Target, the sigma factor-binding protein Crl from Xenorhabdus: MTLPASYSKNRLLKSFSALGPYVRELKCQNGYFFFDCLAVCVSAKVAPDKREFWGWWLELQEQDQGFVYHYQIGLFDKKGEWCAMSIKKRADLEHLESTLQSFHKRLSDSFDTLKLRLIPSENTATLQTQVMA

Starting design, an antibody Fv: VH: EVQLQESGPSLVKPSQTLSLTCSVTGDSITSGYWSWIRKFPGNKLEYMGYIIYGGETFYHPSLKSRISITRDTSKNQYYLQLNSVTTEDTATYYCARDIGDYWGQGTSVTVSS VL: DIVLTQSPATLSVTPGDSVSLSCRASQSVSDDLHWYQQKSHESPRLLIKYATELESGIPSRFSGSGSGTDFTLSINSVETEDFGMYFCQQEYSKPYTFGGGTKLEIK

Co-folded model of the target and the binder:
């Protein structure tokens, strides 16, 4: 039987960078990839360097012949750090959900092309409902 | 169709700064890798560096003190700046996407007094 | 830096011949090796990506093989439009590097 493809970090980074402006190369290493999306600006009235964003981040961890994915949602604060939290405004959640659904489809299509497995983490229950719907 | 096009001066004096623009149409520079590559007389190619959508860059170690790659996403352009040039920087300069699936036409730059 | 050694430096052939061009890496580059063609007064053109994958729009007479350190670009039945320079490039390890090229010329 054909063995699954083994891809270098740089080859995967090239593939993932084509999915949009989400992969953070400096946070990636062999077998681990980090993505984030600043989906909704909390307030445009704040100076650009102090703006905060509702969004999501994704961790891919290598397992067997593919990757386990774990999405989280929350706030990208003015210090540039993610804080997991619930998004209360329905319009903000809908925008976040739209970006995540669009990205996840592209990620899934990319994994199909690469012939790699894409497996939800056991800790993705809440976002799994939103993404998988 | 994706197209890349280099623009800038064809002649630069030693010790000056070489500045080139890559204009991209048919794709957004907010995703993927965007690189500068040069070809010296004698058919020797050098990968100078890249910029990615988030502003992260890579520079060839021999150029690290002199090179800067920047972008303007509103114009869909990215830029090469090479400081303190010498005649050894005389080359054809190319911009290229990702793994070189698209290249610009190249721009010939001569460094001479 | 990873050195890519291309051989031969020049290959003189008649249209219709089948040829193979070699690229040898000083250390393993896995599958992260690409082949480009550059004709006179033109920009490089991607032929083969990731050692073996034919780029869209490239004639099927081109093929690539190899992995690790030894790579081959094959042209089955060379056509007059194929004459020019051929370069390999690795993107496995920074800085990314090119081979010195093989000139394919008419005999």
């Amino acid at each position: 039987m054909t063995l699954p493809a083994s891809y270098s970090k740089n080859r995967l980074l090239k593939s993932f960078s084509a999915l949009g402006p989400y992969v953070r190369e400096l946070k990636c290493q062999n077998g681990y990839f980090f993505f984030d999306c600043l989906a909704v600006c909390v307030s445009a009235k704040v100076a650009p360097d102090k703006r905060e964003f509702w969004g999501w981040w994704l961790e891919l961890q290598e397992q067997d012949q593919g990757f386990v994915y774990h999405y989280q949602i929350g706030l990208f604060d003015k210090k540039g750090e993610w804080c997991a939290m619930s998004i209360k405004k329905r319009a903000d959640l809908e925008h976040l959900e739209s970006t995540l659904q669009s990205f996840h489809k592209r990620l899934s299509d990319s994994f199909d092309t690469l012939k790699l497995r894409l497996i939800p983490s056991e800790n993705t229950a809440t976002l799994q409902t939103q993404v998988m719907a | 169709e994706v197209q890349l096009q280099e623009s800038g001066p064809s002649l630069v004096k030693p010790s000056q700064t070489l500045s080139l623009t890559c204009s991209v149409t048919g794709d957004s520079i907010t995703s993927g890798y965007w690189s500068w590559i040069r070809k010296f007389p004698g058919n020797k190619l050098e990968y100078m560096g890249y910029i990615i959508y988030g502003g992260e860059t890579f520079y060839h170690p021999s150029l690290k003190s002199r090179i800067s790659i920047t972008r303007d996403t509103s114009k869909n352009q990215y830029y090469l700046q090479l400081n303190s040039v010498t005649t050894e920087d005389t080359a054809t300069y190319y911009c290229a996407r990702d793994i070189g699936d698209y290249w610009g036409q190249g721009t010939s730059v001569t460094v001479s007094s | 830096d990873i050195v890519l050694t291309q051989s031969p430096a020049t290959l003189s052939v008649t249209p219709g011949d089948s040829v193979s061009l070699s690229c040898r890496a000083s250390q393993s580059v896995s599958d992260d090796l690409h082949w480009y063609q550059q004709k006179s007064h033109e920009s490089p053109r991607l032929l083969i990506k990731y050692a073996t994958e034919l780029e869209s729009g490239i004639p099927s007479r081109f093929s690539g093989s190899g992995s690790g350190t030894d790579f081959t670009l094959s042209i089955n039945s060379v056509e007059t439009e194929d004459f020019g320079m051929y370069f390999c490039q690795q993107e496995y390890s920074k800085p990314y590097t090119f081979g010195g090229g093989t000139k394919l010329e008419i005999k």

The site runs from S6 to L26 of Crl. N10, R11, L13, K14, S17, A18, E25 and L26 lie in helices, while S6, S8 and G20 through R24 lie in loops. Antibody residues carry H: for the heavy chain or L: for the light, numbered sequentially along each chain, and unprefixed residues belong to the target. All structures and effects described here come from computation, not experiment.

The starting design is the first lead. Its light chain mainly meets S8, N10, R11 and K14, and its heavy chain covers the stretch from L13 to L26. Both reach E25.

H:G32N, in CDR-H1, makes no appreciable change to predicted binding. The asparagine keeps the glycine's backbone-to-backbone hydrogen bond with S17 and adds a contact with A18. Elsewhere, H:D98 gains a salt bridge with K14, H:T30 meets P21 and H:E56 meets R24, while H:Y53 loses touch with S17. The added contacts bring no net benefit here, and the starting design remains the lead.

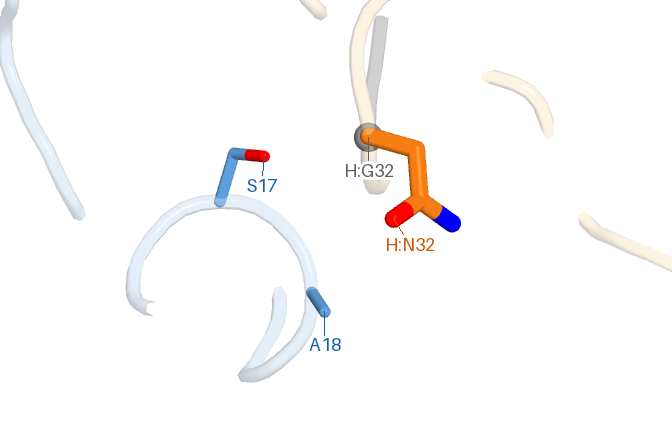
H:G32N beside S17 and A18, with the old side chain in gray, the new one in orange and target residues in blue. These views use one predicted model apiece and draw its polar contacts as dashes; some don't hold up in repeat predictions, and the text doesn't count them.

Binding after L:D32L, in CDR-L1, is predicted to be far worse than that of the current lead. The aspartate hydrogen-bonds to S8, which a leucine side chain cannot do. The variant has no reliable modelled pose, so the lost bond is only a plausible explanation. The aspartate stays.

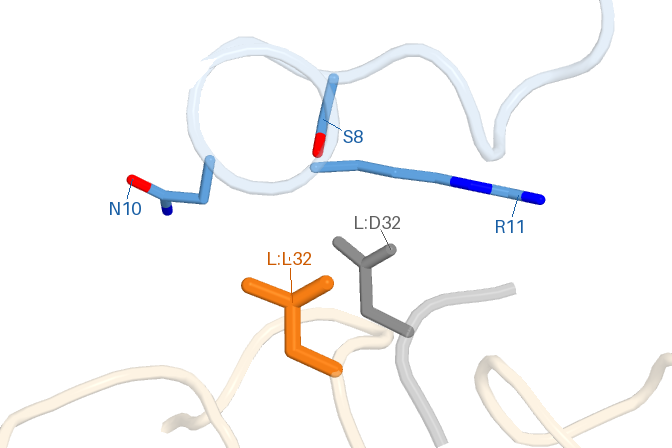
L:D32L with S8, N10 and R11.

Next to the current lead, the L:K94H variant is expected to bind far worse. This CDR-L3 lysine forms a salt bridge with E25. Histidine is shorter and mostly neutral, so it probably cannot maintain that pairing, though the complex is too uncertain to show its contacts. The lysine is retained.

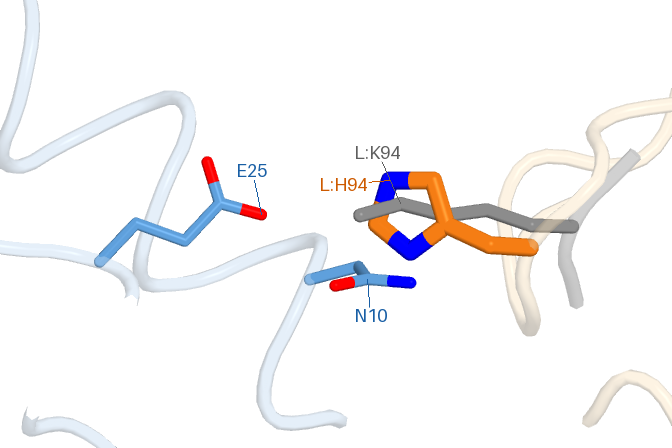
L:K94H with N10 and E25.

For H:T30S, in CDR-H1, predicted binding is essentially unchanged. Threonine and serine both merely graze G20 and P21, so the missing methyl group seems to matter little. H:D98 gains a salt bridge with K14, while H:Y53 loses its contacts with S17 and V23, including the hydrogen bond to the V23 backbone. The substitution is not adopted.

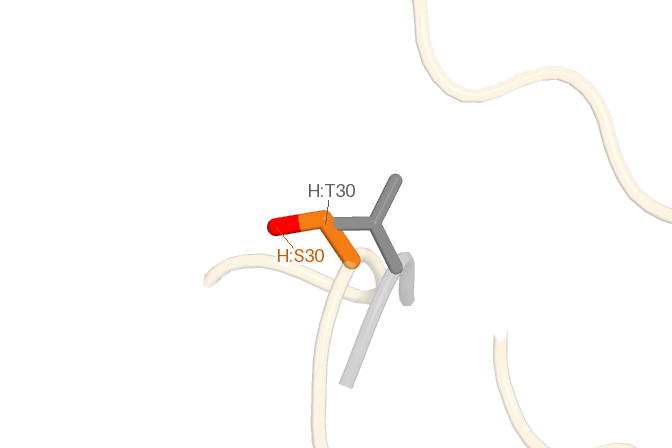
H:T30S, with no target residue near enough to draw.

With L:D32Y, computed binding falls far below that of the current lead, and again no trustworthy pose emerges. Tyrosine can form hydrogen bonds, but its hydroxyl sits at the end of a bulky ring. Together with the leucine result, this suggests that the spot beside S8 needs a short polar side chain, perhaps a negative one given the nearby R11. L:D32 is kept.

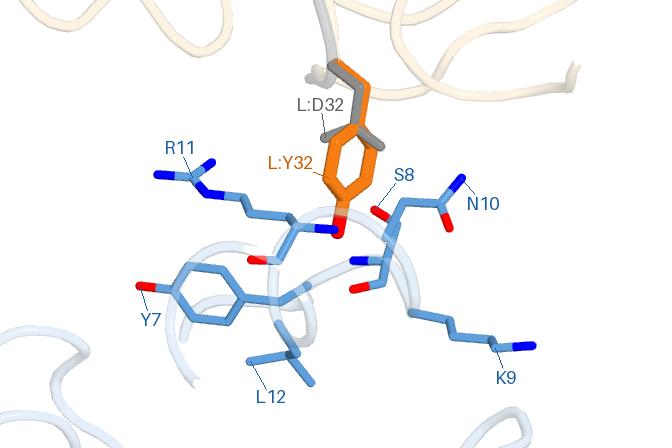
L:D32Y laid onto the earlier design's pose, with target residues Y7 through L12.

Compared with the current lead, the H:Y33M variant is predicted to bind far worse. This CDR-H1 tyrosine lies against L13, K14 and S17 and hydrogen-bonds to E25, spanning both parts of the site. Methionine offers neither the flat ring nor the hydroxyl. The variant cannot be placed with confidence, leaving open which loss matters more. The tyrosine stays.

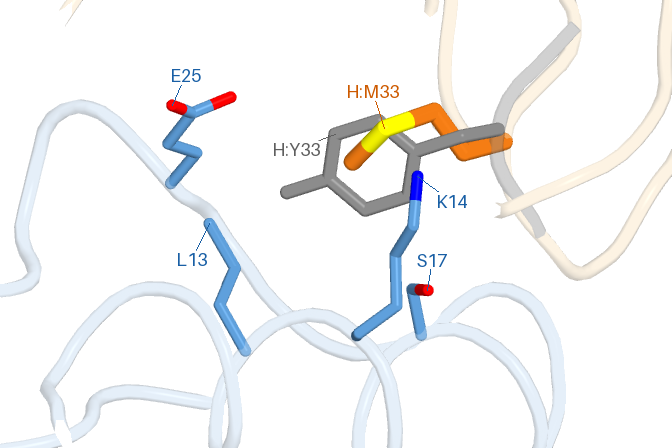
H:Y33M with L13, K14, S17 and E25.

L:S30H, in CDR-L1, increases predicted binding. The serine has no consistent contact with the target, whereas the larger histidine rests against S6. The ring probably helps by extending the interface at its edge. H:E56 also gains a contact with R24, though that appeared with H:G32N without a net benefit. This variant becomes the current lead.

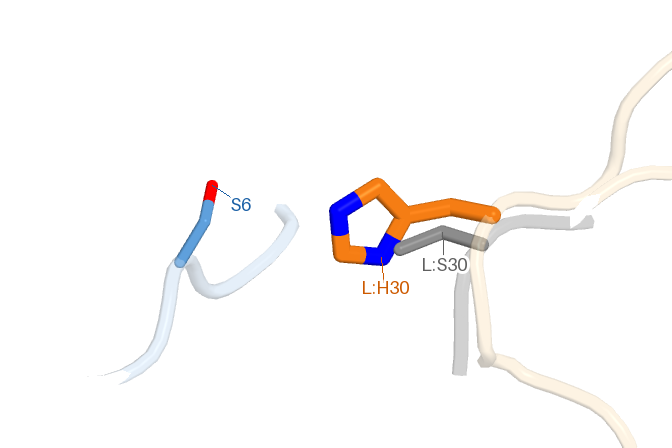
L:S30H with S6.

Binding after L:Y92F, in CDR-L3, is computed to be on par with that of the current lead. Either ring sits against S8, and the backbone hydrogen bond to N10 persists. The hydroxyl appears dispensable, since neither interaction depends on it. The lead keeps its tyrosine.

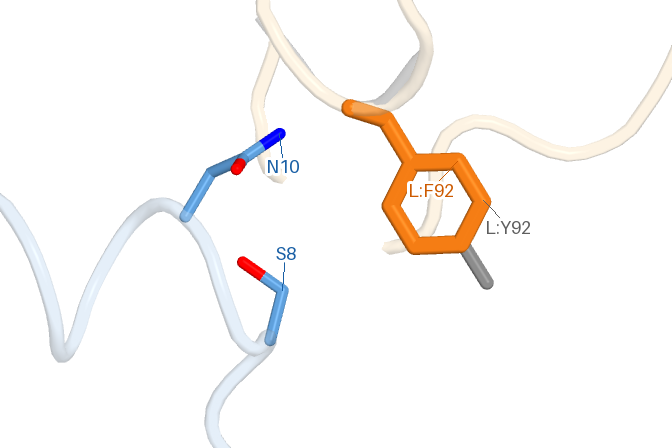
L:Y92F with S8 and N10.

Next to the current lead, the H:G55E variant is predicted to bind better. Neither glycine nor glutamate at this CDR-H2 position touches the target consistently, so the contacts do not explain the gain. An effect on loop shape or a longer-range attraction to the basic target residues is possible but unproven. The substitution joins L:S30H in the lead.

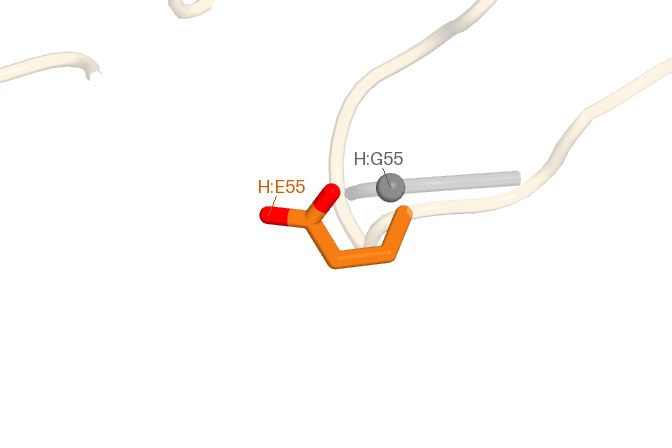
H:G55E, with no target residue within drawing range.

H:E56F, also in CDR-H2, causes a large drop in predicted binding. The glutamate lies along R24, E25 and L26 and hydrogen-bonds to the backbone of the last two. Phenylalanine keeps only the L26 contact, and H:Y50 stops packing against E25. A carboxylate suits exposed backbone amides, and those bonds probably outweigh any repulsion from the E25 side chain. The glutamate is retained.

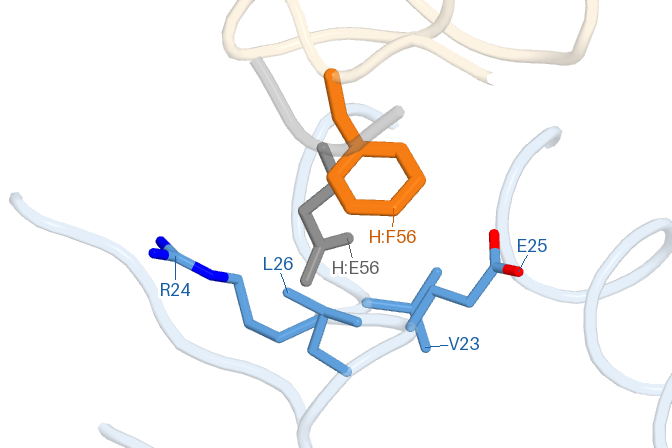
H:E56F with V23, R24, E25 and L26.

Binding after H:Y33L is expected to be far worse than that of the current lead. Leucine touches only K14, giving up the tyrosine's packing on L13, S17 and E25 and its hydrogen bond to E25. As with methionine, hydrophobicity alone seems insufficient: the position appears to need the ring's reach, its hydroxyl or both. H:Y33 stays.

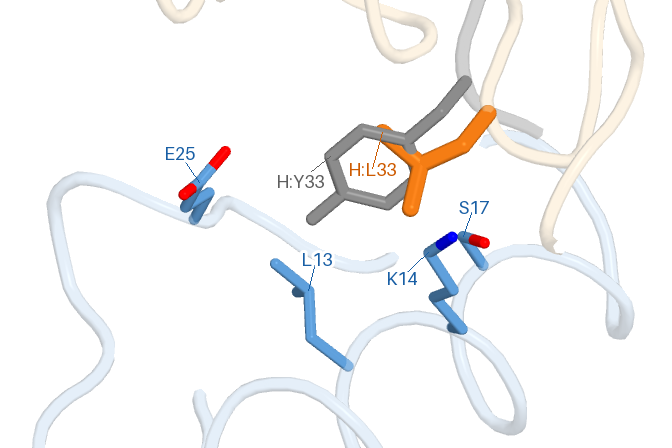
H:Y33L with L13, K14, S17 and E25.

Against the current lead, which now carries L:S30H and H:G55E, the H:G32N variant is predicted to bind better. As before, asparagine preserves the backbone bond with S17 and adds packing on A18, and this time H:S31 loses its contact with G20. The same A18 contact brought no net gain in the starting design, so any benefit from it seems to depend on the surrounding sequence. The substitution is carried forward.

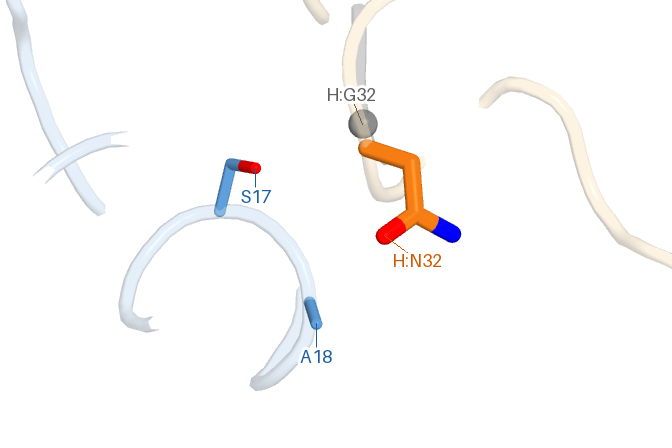
H:G32N with S17 and A18.

For L:D31Y, in CDR-L1, the computed change in binding is negligible. In the current lead this aspartate forms a salt bridge with R11. Tyrosine trades that for packing on S6, and H:S31 regains G20. The exchange may roughly balance, perhaps because L:E53 also pairs with R11. The lead keeps the aspartate.

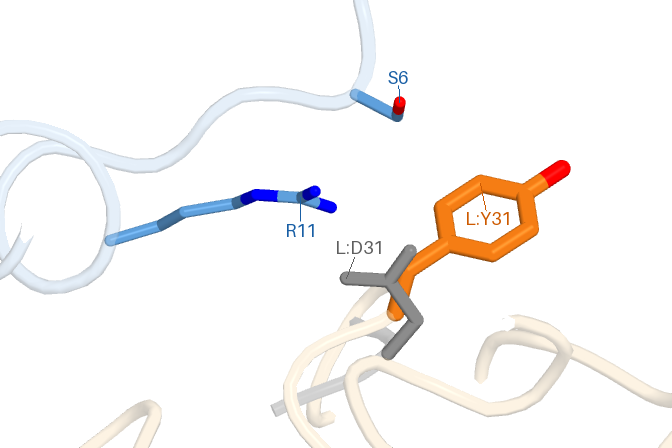
L:D31Y with S6 and R11.

Binding after H:Y53S, in CDR-H2, is predicted to be better than that of the current lead. The tyrosine initially touched S17 and P21 through V23, but in this lead it contacts only P21. Serine keeps that contact, restores the hydrogen bond to the V23 backbone and adds one to R24. H:I52 now packs against E25 as H:Y33 gives up that packing, and H:S31 meets G20 again. The smaller side chain probably lets the two loops settle closer together. This substitution is adopted.

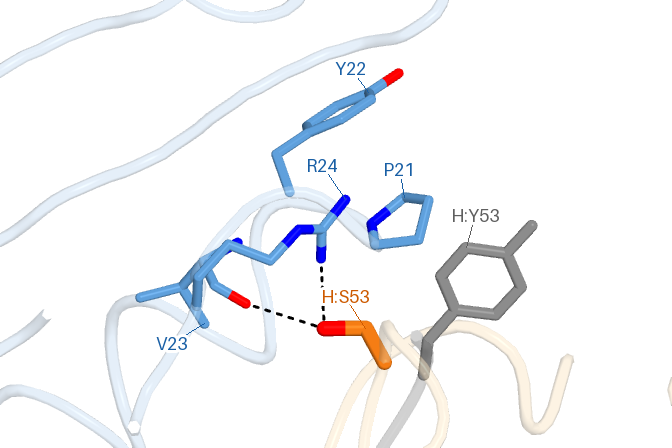
H:Y53S with P21, Y22, V23 and R24.

The best design overall combines H:G32N, H:Y53S, H:G55E and L:S30H: VH: EVQLQESGPSLVKPSQTLSLTCSVTGDSITSNYWSWIRKFPGNKLEYMGYIISGEETFYHPSLKSRISITRDTSKNQYYLQLNSVTTEDTATYYCARDIGDYWGQGTSVTVSS VL: DIVLTQSPATLSVTPGDSVSLSCRASQSVHDDLHWYQQKSHESPRLLIKYATELESGIPSRFSGSGSGTDFTLSINSVETEDFGMYFCQQEYSKPYTFGGGTKLEIK

It is predicted to bind far better than the starting design, with a confidently modelled interface in which L:H30 also hydrogen-bonds to the S6 backbone.

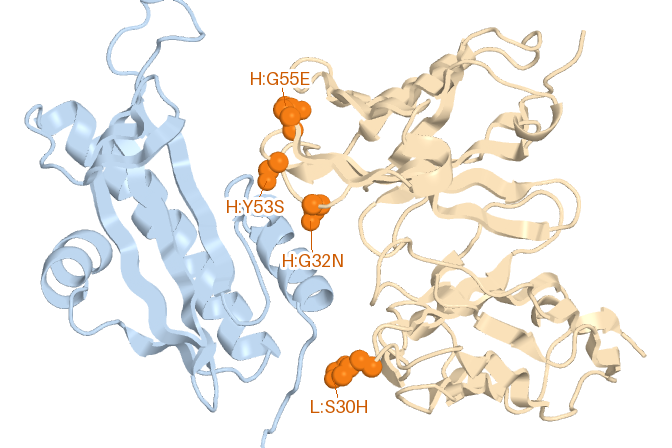
The final complex, with the target in pale blue, the antibody in pale orange and the side chains that differ from the start as orange spheres.

Against this site, the predictions favor preserving well-placed polar groups. E25 is a focal point, calling for tyrosine at H:33, which also covers L13, K14 and S17, and lysine at L:94. The backbone of E25 and L26 suits glutamate at H:56, and S8 suits a short aspartate at L:32. Every substitution tried at these positions sharply weakens predicted binding, so avoid hydrophobic or aromatic replacements for the charged residues and nonaromatic ones for the tyrosine. The salt bridges from L:E53 to R11 and L:E91 to K14, and the hydrogen bond from H:Y50 to E25, are present in the best design but untested.

The predicted gains lie around that core: histidine at L:30 to reach S6, a small polar serine at H:53 against the P21 to R24 loop, glutamate at H:55 for reasons the contacts leave unclear, and asparagine at H:32 beside A18, which helps only with the L:30 and H:55 substitutions already in place. There is some latitude elsewhere, with serine tolerated at H:30, tyrosine at L:31 and phenylalanine at L:92.